# Shaping a nanobody against a fungal MIT domain

The target is an MIT domain-containing protein from the fungal family Xylariaceae, and the sequence used here may be just one domain of it. The site lies across helices, with a largely hydrophobic patch bordered by charged and polar side chains.

Target sequence: MPLSSKATLSMALAKARTAVQLDQAKYHDGARRYYDEVVVLLERVIARASKENDIKKLQTIQQSYKDRIQEIDELLAKA

Starting nanobody: QVQLVESGGGLVQPGRSLRLSCAASGYIFALFFKAWYRQAPGKQRELVASIGRRSATWYADSVKGRFTISRDNGKNTVYLQMNSLKPEDTAVYYCNVDFMDYWGQGTQVTVSS

Backbone model:
């Protein structure tokens, strides 16, 4: 049985909290891994959502995580 | 033990201004998406304004040009500056972060003559 959207969002939130803590500690490879998991989980919820405003909100949140992944990739490439 | 505490509401006359504050505890403020919602009696909670990582903001059409969302990362605080208030802005205002599934007590804004 696939997780409900509520359960999936709860898991995504827990991973997002871990990711930002790792990011703040400058552990960028760990943070990036958790951010990617958040993006994947949000894609599942977005795919199941029916209300346009809910979809827009979730896409905006997901984009913030994608943007941070890209920033981390640029940081790691310059190291 | 994560808390969001809204404040700054009150009773004001139409045309006046209020600034709402939302203090976040712990590491919740480090999450990327902050938003203000409101709920008038008998209505569903609605998104009013949001701010993302790169200062990308969004506003409901009913508040564009009158409300401004902002944040102060040094104080772990999100603000909603509400100008030119109208009676239809009367509601309990809530802040939230990302997609958290819990809500604070909110802060009442009443706009009346």
């Amino acid at each position: 049985m696939p997780l409900s959207s509520k359960a999936t969002l709860s898991m995504a939130l827990a991973k997002a909290r871990t990711a930002v803590q790792l990011d703040q500690a400058k552990y960028h490879d760990g943070a990036r891994r958790y951010y990617d998991e958040v993006v994947v989980l949000l894609e599942r919820v977005i795919a199941r959502a029916s209300k346009e405003n809910d979809i827009k909100k979730l896409q905006t949140i997901q984009q913030s995580y994608k943007d941070r992944i890209q920033e981390i990739d640029e940081l790691l490439a310059k190291a | 033990q994560v808390q969001l505490v809204e404040s700054g509401g009150g009773l004001v006359q139409p045309g006046r201004s209020l600034r709402l504050s939302c203090a976040a505890s712990g590491y919740i403020f480090a999450l990327f998406f902050k938003a203000w919602y409101r709920q008038a009696p008998g209505k569903q909670r609605e998104l009013v304004a949001s701010i993302g990582r790169r200062s990308a903001t969004w506003y409901a059409d009913s508040v564009k040009g009158r409300f401004t969302i902002s944040r102060d990362n040094g104080k772990n605080t999100v603000y909603l500056q509400m100008n030119s208030l109208k009676p239809e802005d009367t509601a309990v205002y809530y802040c939230n972060v990302d997609f958290m599934d819990y809500w604070g007590q909110g802060t009442q804004v009443t706009v009346s003559s």

Residues are numbered sequentially along each chain, not by an antibody scheme. All structures and outcomes here are computed, so read every effect on binding as a prediction. Each trial is compared with the parent sequence, the best design up to that point.

## CDR3 and CDR1 against the helices

What happens with D98N, given that the binder's D98 in CDR3 hydrogen-bonds to target Y65 and rests against it? Predicted affinity falls. The variant has no reliable placement on the target. Asparagine keeps aspartate's shape, which suggests that the charged carboxylate, a stronger hydrogen-bond acceptor, matters.

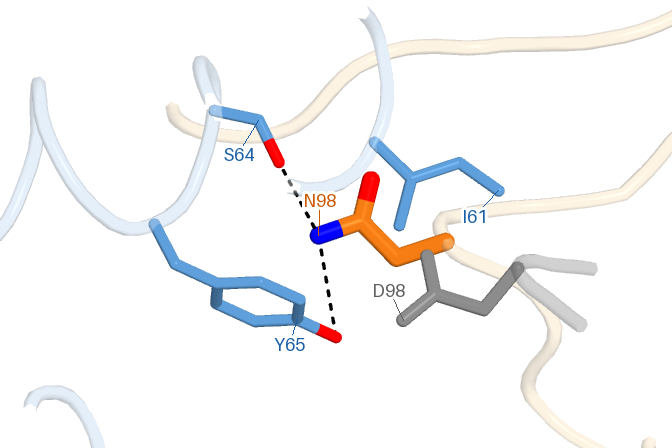
D98N is shown with the old side chain in gray, the new one in orange and target I61, S64 and Y65 in blue. Here and below, any dashes link polar atoms that lie close in one sampled model; a bond that most other predictions lack is treated as absent in the text.

Y27 in CDR1 lies against target R17 and hydrogen-bonds to it, so how does Y27M fare? It is inferior by the score, and its position on the target is uncertain. Flexible methionine may be a poorer partner for arginine than a flat ring.

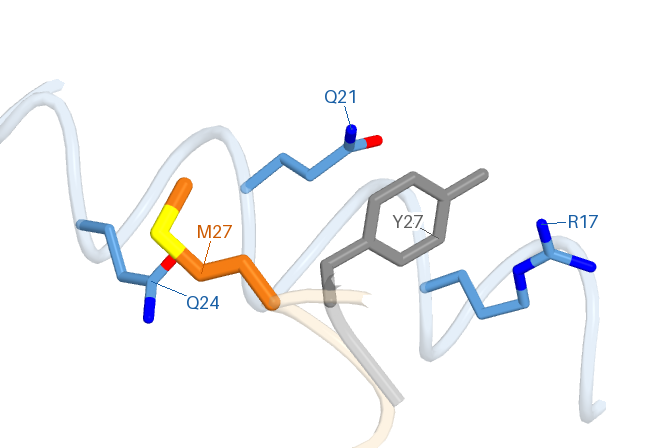
Y27M is laid onto the parent's pose beside target R17, Q21 and Q24.

What does F32L do to a CDR1 residue nestled among target Y35, S64, Y65 and R68? It lowers predicted affinity and leaves the binding mode unresolved. Leucine is hydrophobic too, but probably cannot match a ring's fit among tyrosines and an arginine.

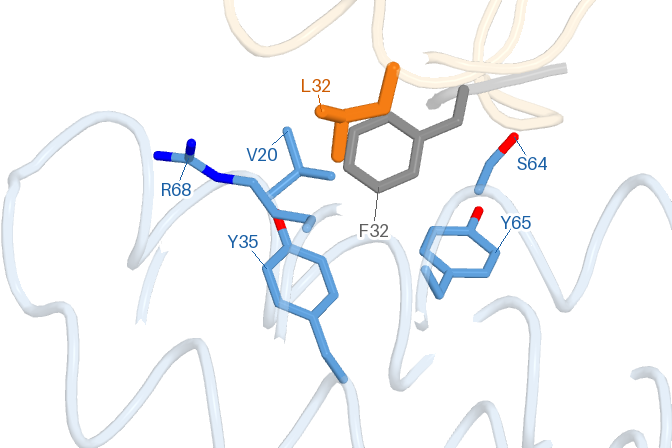
F32L appears with target V20, Y35, S64, Y65 and R68.

The binder's L31 contacts target A16 and V20, so does moving its branch point with L31I matter? Predicted affinity falls. I31 only grazes target L13, R17 and Y65, suggesting that branching next to the backbone spoils the original fit.

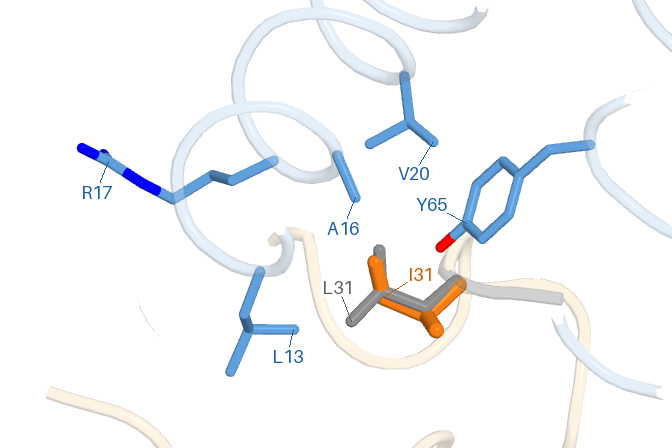
L31I is shown near target L13, A16, R17, V20 and Y65.

How about F33L, which replaces a CDR1 ring lying over target K57, T60 and I61? The score ranks it inferior. No dependable complex emerges, though the smaller leucine plausibly covers less of this helix.

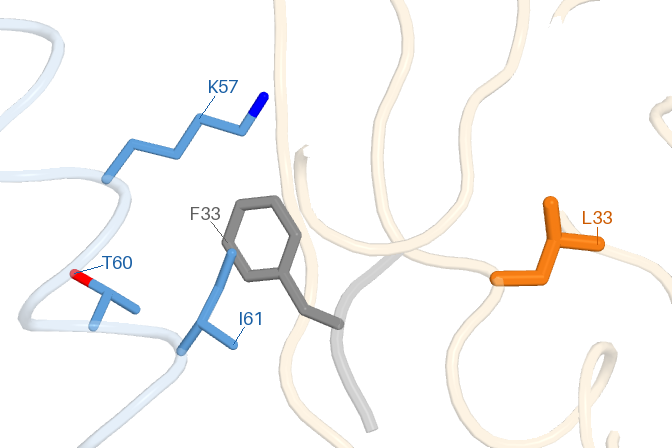
F33L is overlaid on the parent's pose with target K57, T60 and I61.

A30 in CDR1 touches only target V20, so what comes of A30L? Predicted affinity rises, and the substitution joins the parent sequence. L30 keeps target V20 and also reaches Q24. The added nonpolar surface seems to outweigh a loss elsewhere, the packing of binder R54 against target D67.

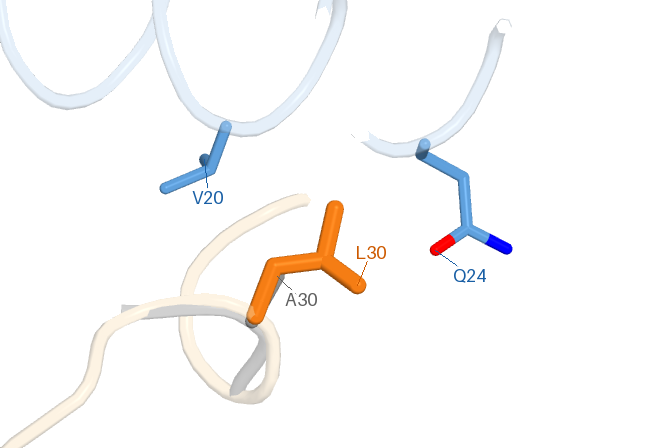
A30L is shown with target V20 and Q24.

## CDR3 and the charged edge at CDR2

What if D98L puts a hydrophobic side chain where the binder's aspartate hydrogen-bonds to target Y65? Predicted affinity falls sharply, with no trustworthy placement. Leucine's side chain cannot accept that bond, a likely cause.

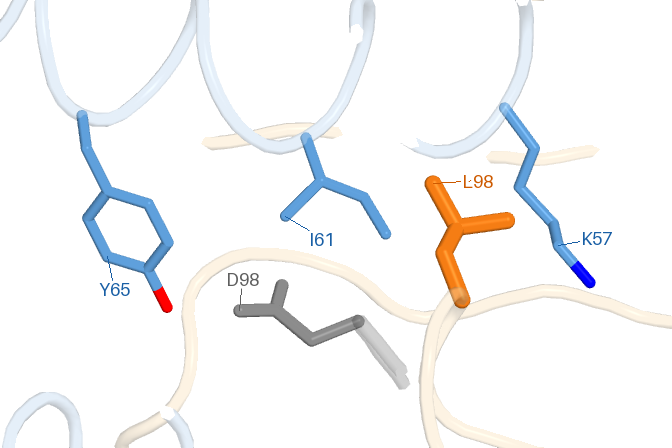
D98L appears beside target K57, I61 and Y65.

How do R53V and F99Y fare together? R53 in CDR2 contacts target S64 and R68 and forms a salt bridge with E71, while F99 in CDR3 sits among target L9, A12, L13, L42 and I61. The pair is far inferior by the score and has no clear binding mode. Removing the charge or burying a hydroxyl could each be costly, and this trial cannot separate them.

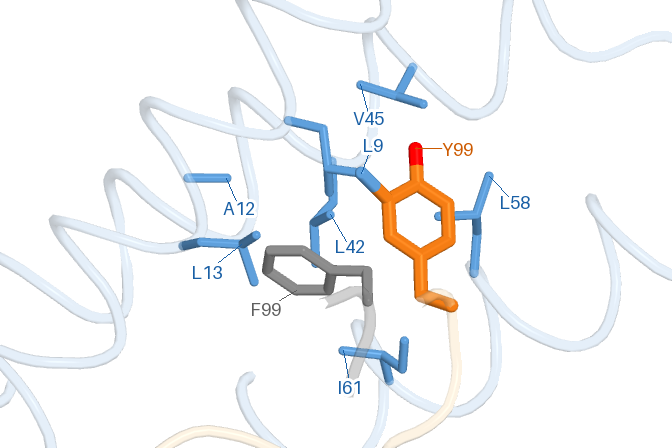
F99Y is shown among target L9, A12, L13, L42, V45, L58 and I61.

What follows when D98G removes the binder side chain that bonds to target Y65? The fall in predicted affinity is large, and the complex is poorly defined. Glycine may loosen the loop, but the simplest reading is that it lacks the carboxylate, as asparagine and leucine do.

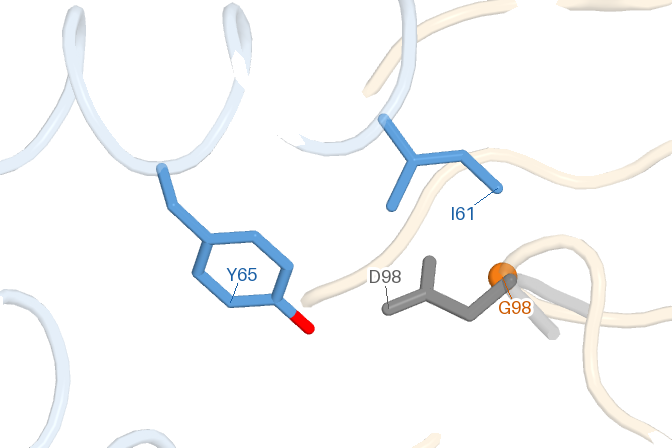
D98G is laid onto the parent's pose near target I61 and Y65.

D101 in CDR3 only brushes target K6 in this parent sequence, so what does D101W do? Predicted affinity falls steeply. W101 settles against target L13 and R17, while binder Y27 loses its contact with target Q21. The bulky ring may disturb its neighbors, and it gives up a negative charge near basic target residues.

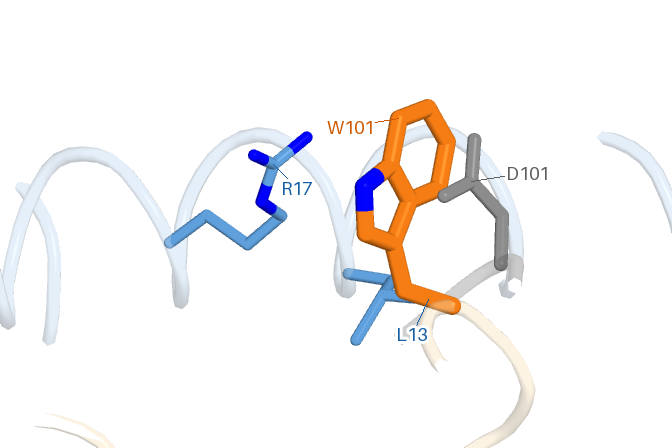
D101W appears with target L13 and R17, the old binder laid onto the new pose.

## CDR2 and its CDR1 neighbor

Does A56K matter, at a CDR2 position with no lasting target contact? It is superior by the score and is carried forward with A30L. K56 has no lasting contact either, so the contacts do not explain the gain.

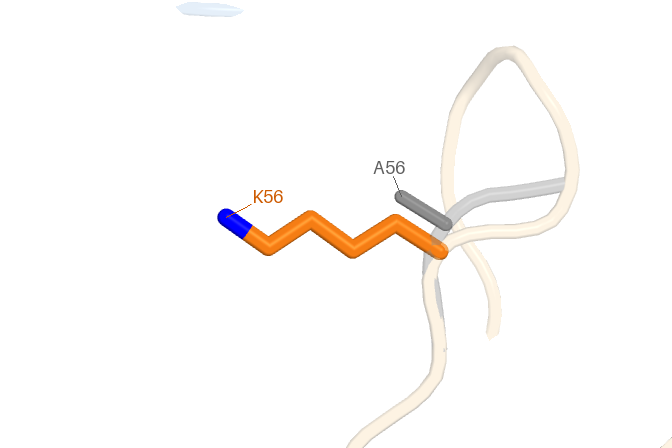
A56K is shown with no target residue close enough to draw.

On this parent sequence, how does F32L fare in place of the ring against target Y35, S64, Y65 and R68? Predicted affinity falls a long way. L32 touches the same four residues and binder R54 gains packing against target E71, but binder Y27 loses target Q21 and binder D101 loses a salt bridge to target K6. The ring's shape may help seat the other loops.

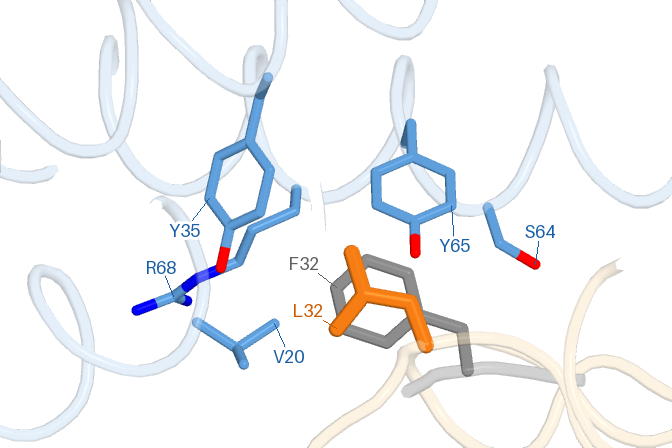
F32L is drawn among target V20, Y35, S64, Y65 and R68.

What about R53K, where the binder's arginine pairs with target E71 and lies against S64 and the like-charged R68? The variant is far inferior by the score and cannot be placed reliably. Charge alone seems insufficient, and arginine's reach and flat, hydrogen-bonding tip may be needed.

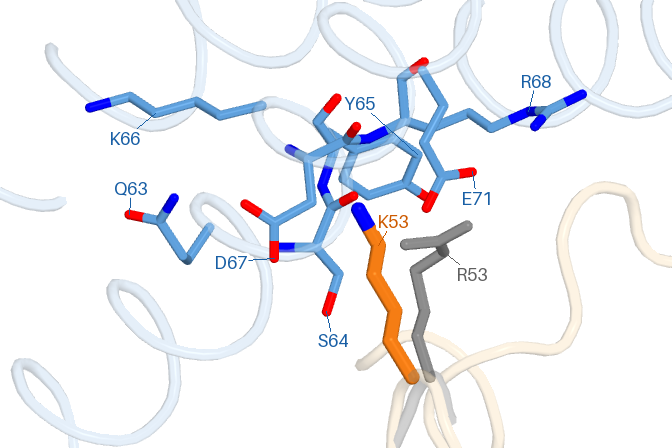
R53K is overlaid on the parent's pose near target S64, D67, R68 and E71.

W58 in CDR2 makes no consistent contact with the target, so what is the effect of W58N? Predicted affinity falls. N58 makes none either, leaving the result unexplained by contacts.

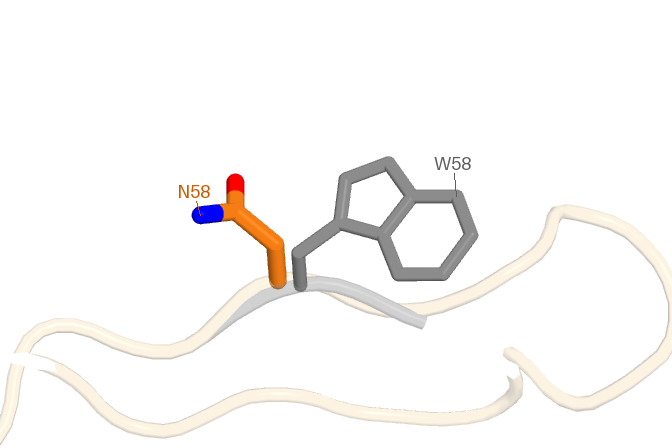
W58N appears with no target residue in drawing range.

What happens when F32L, replacing the ring against target Y35, S64, Y65 and R68, is combined with W58N, outside the steady contacts? The score puts the pair far below the parent sequence, and its docking is uncertain. Each substitution is unfavorable alone, so both may contribute.

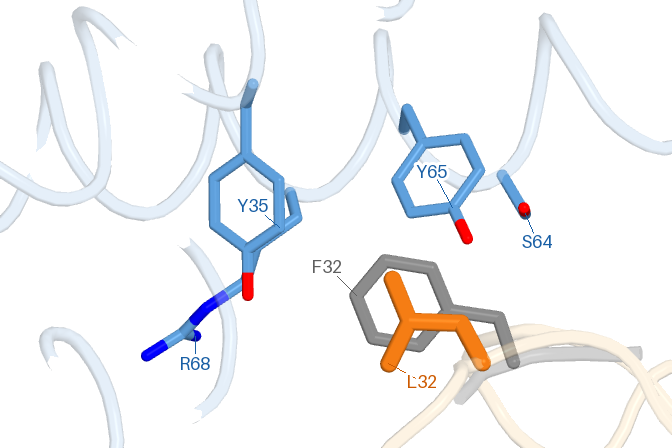
F32L is shown with target Y35, S64, Y65 and R68.

What happens when G52T is combined with W58N, at two CDR2 positions without steady target contact? Predicted affinity rises, and both enter the parent sequence. T52 lightly touches target T60 and S64, while N58 still has no steady partner. Binder F32 gains target V20, and binder R54 gains packing and a salt bridge with target D67. Binder R53 loses target S64, and binder D101 loses its bridge to target K6. Since W58N alone is inferior, threonine probably supplies the gain, perhaps by adjusting the loop.

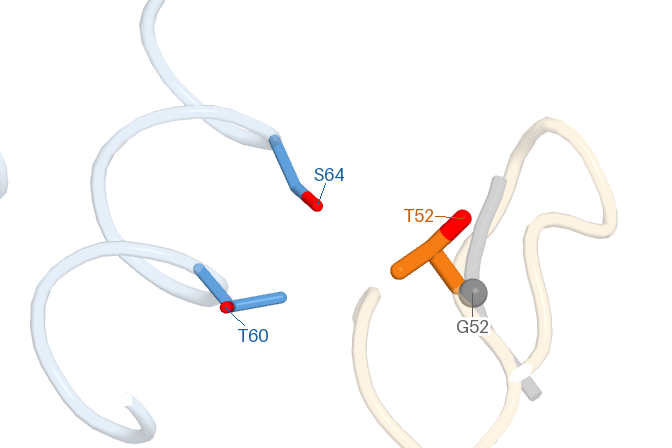
G52T is shown beside target T60 and S64.

## The rim and the center of the site

How do Y27Q and R54Y fare, when binder Y27 lies against target R17 and Q21, and binder R54 bridges to target D67 and E71? Predicted affinity falls sharply. The nanobody shifts, with Q27 hydrogen-bonding to target R17, and Y54 bonding to target D23 and touching R68. New contacts form elsewhere, but binder L30 loses target V20 and Q24, and binder L31 loses target A16. Lost salt bridges and CDR1 packing may be responsible, though neither substitution can be singled out.

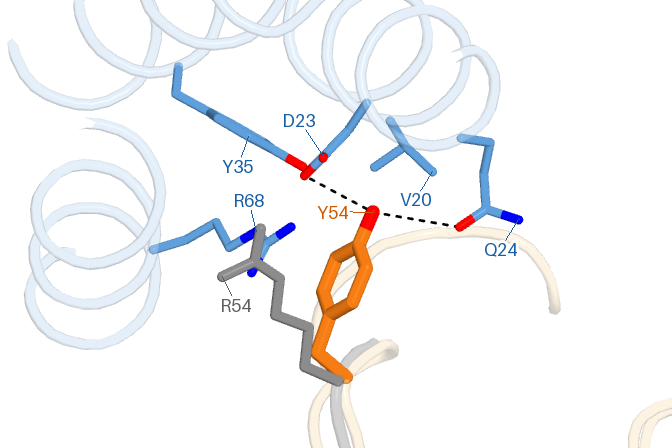
R54Y appears with target V20, D23, Q24, Y35 and R68, the old binder laid onto the new pose.

What does F99Y do alone, at the CDR3 ring surrounded by target L9, A12, L13, L42 and I61? It is far inferior by the score and yields no convincing complex. This nonpolar pocket probably offers the added hydroxyl neither room nor a bonding partner.

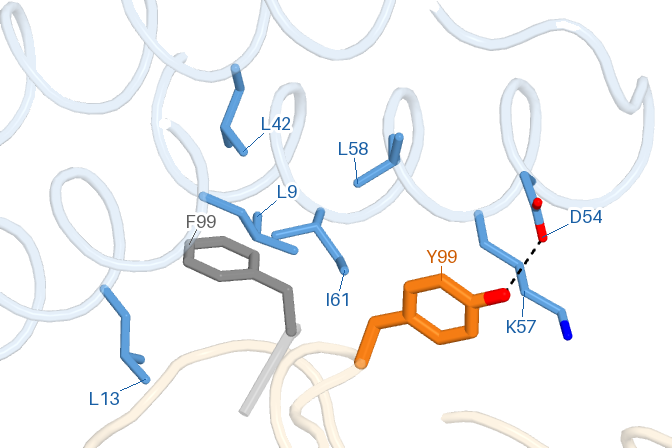
F99Y is drawn with target L9, L13, L42, D54, K57, L58 and I61.

What comes of F32H with R54K, given that binder F32 contacts target V20, Y35, S64, Y65 and R68, and binder R54 pairs with target D67 and E71? Predicted affinity is about level, and the parent sequence stays. H32 loses target V20 and Y35 but keeps the other three, adding a hydrogen bond to S64 and a backbone hydrogen bond with Y65. K54 bridges only to target E71. A flat ring with new polar bonds may offset the losses, but the separate effects are unknown.

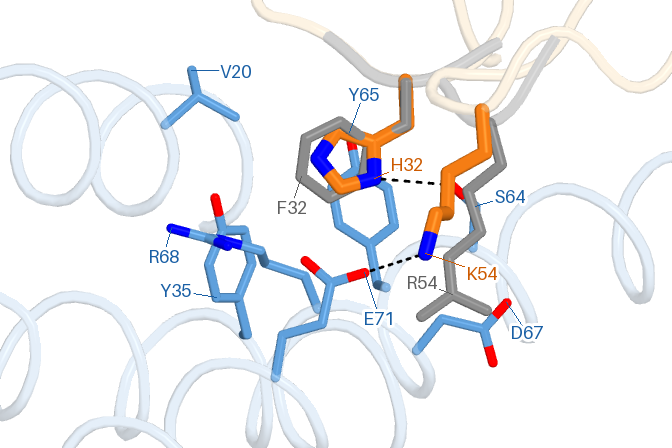
F32H and R54K are shown with target V20, Y35, S64, Y65, D67, R68 and E71.

## The whole interface

The best design carries A30L, G52T, A56K and W58N. It is far superior to the start by the score, and its interface is predicted with confidence.

Final nanobody: QVQLVESGGGLVQPGRSLRLSCAASGYIFLLFFKAWYRQAPGKQRELVASITRRSKTNYADSVKGRFTISRDNGKNTVYLQMNSLKPEDTAVYYCNVDFMDYWGQGTQVTVSS

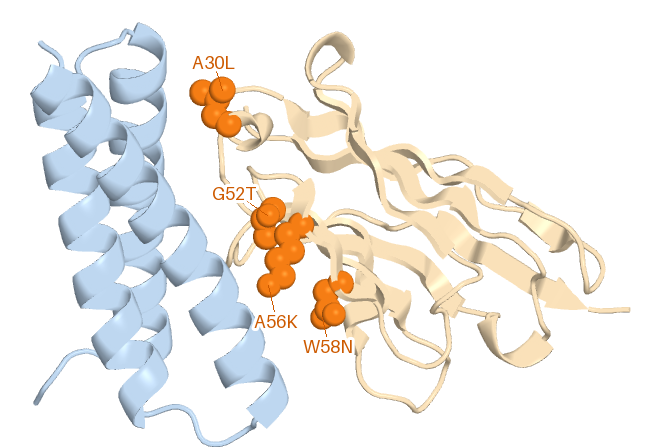
The final complex shows the target in pale blue and the binder in pale orange, with side chains that differ from the start as orange spheres.

The predictions favor a binder with an aromatic center: F99 in the target's nonpolar pocket, a flat ring at position 32 beside target Y65 and R68, and F33 over target K57, T60 and I61. Leucines suit binder positions 30 and 31 around target V20, and Y27 suits target R17.

Among polar contacts, they favor binder D98 facing target Y65 and binder R53 reaching target E71, with threonine next door at 52. A positive side chain at 54 appears to suit the same acidic edge, though it is never varied alone. Lysine at 56 is favored without a visible contact. Binder Y37 and M100 meet target K57 and L13, respectively, but are untested.

The predictions argue against trading the binder's rings at 32 and 33 for leucine, adding a hydroxyl at 99, removing the carboxylate at 98 or placing tryptophan at 101. Even conservative substitutions such as L31I and R53K lower predicted affinity, so side-chain shape seems to count here along with charge and hydrophobicity.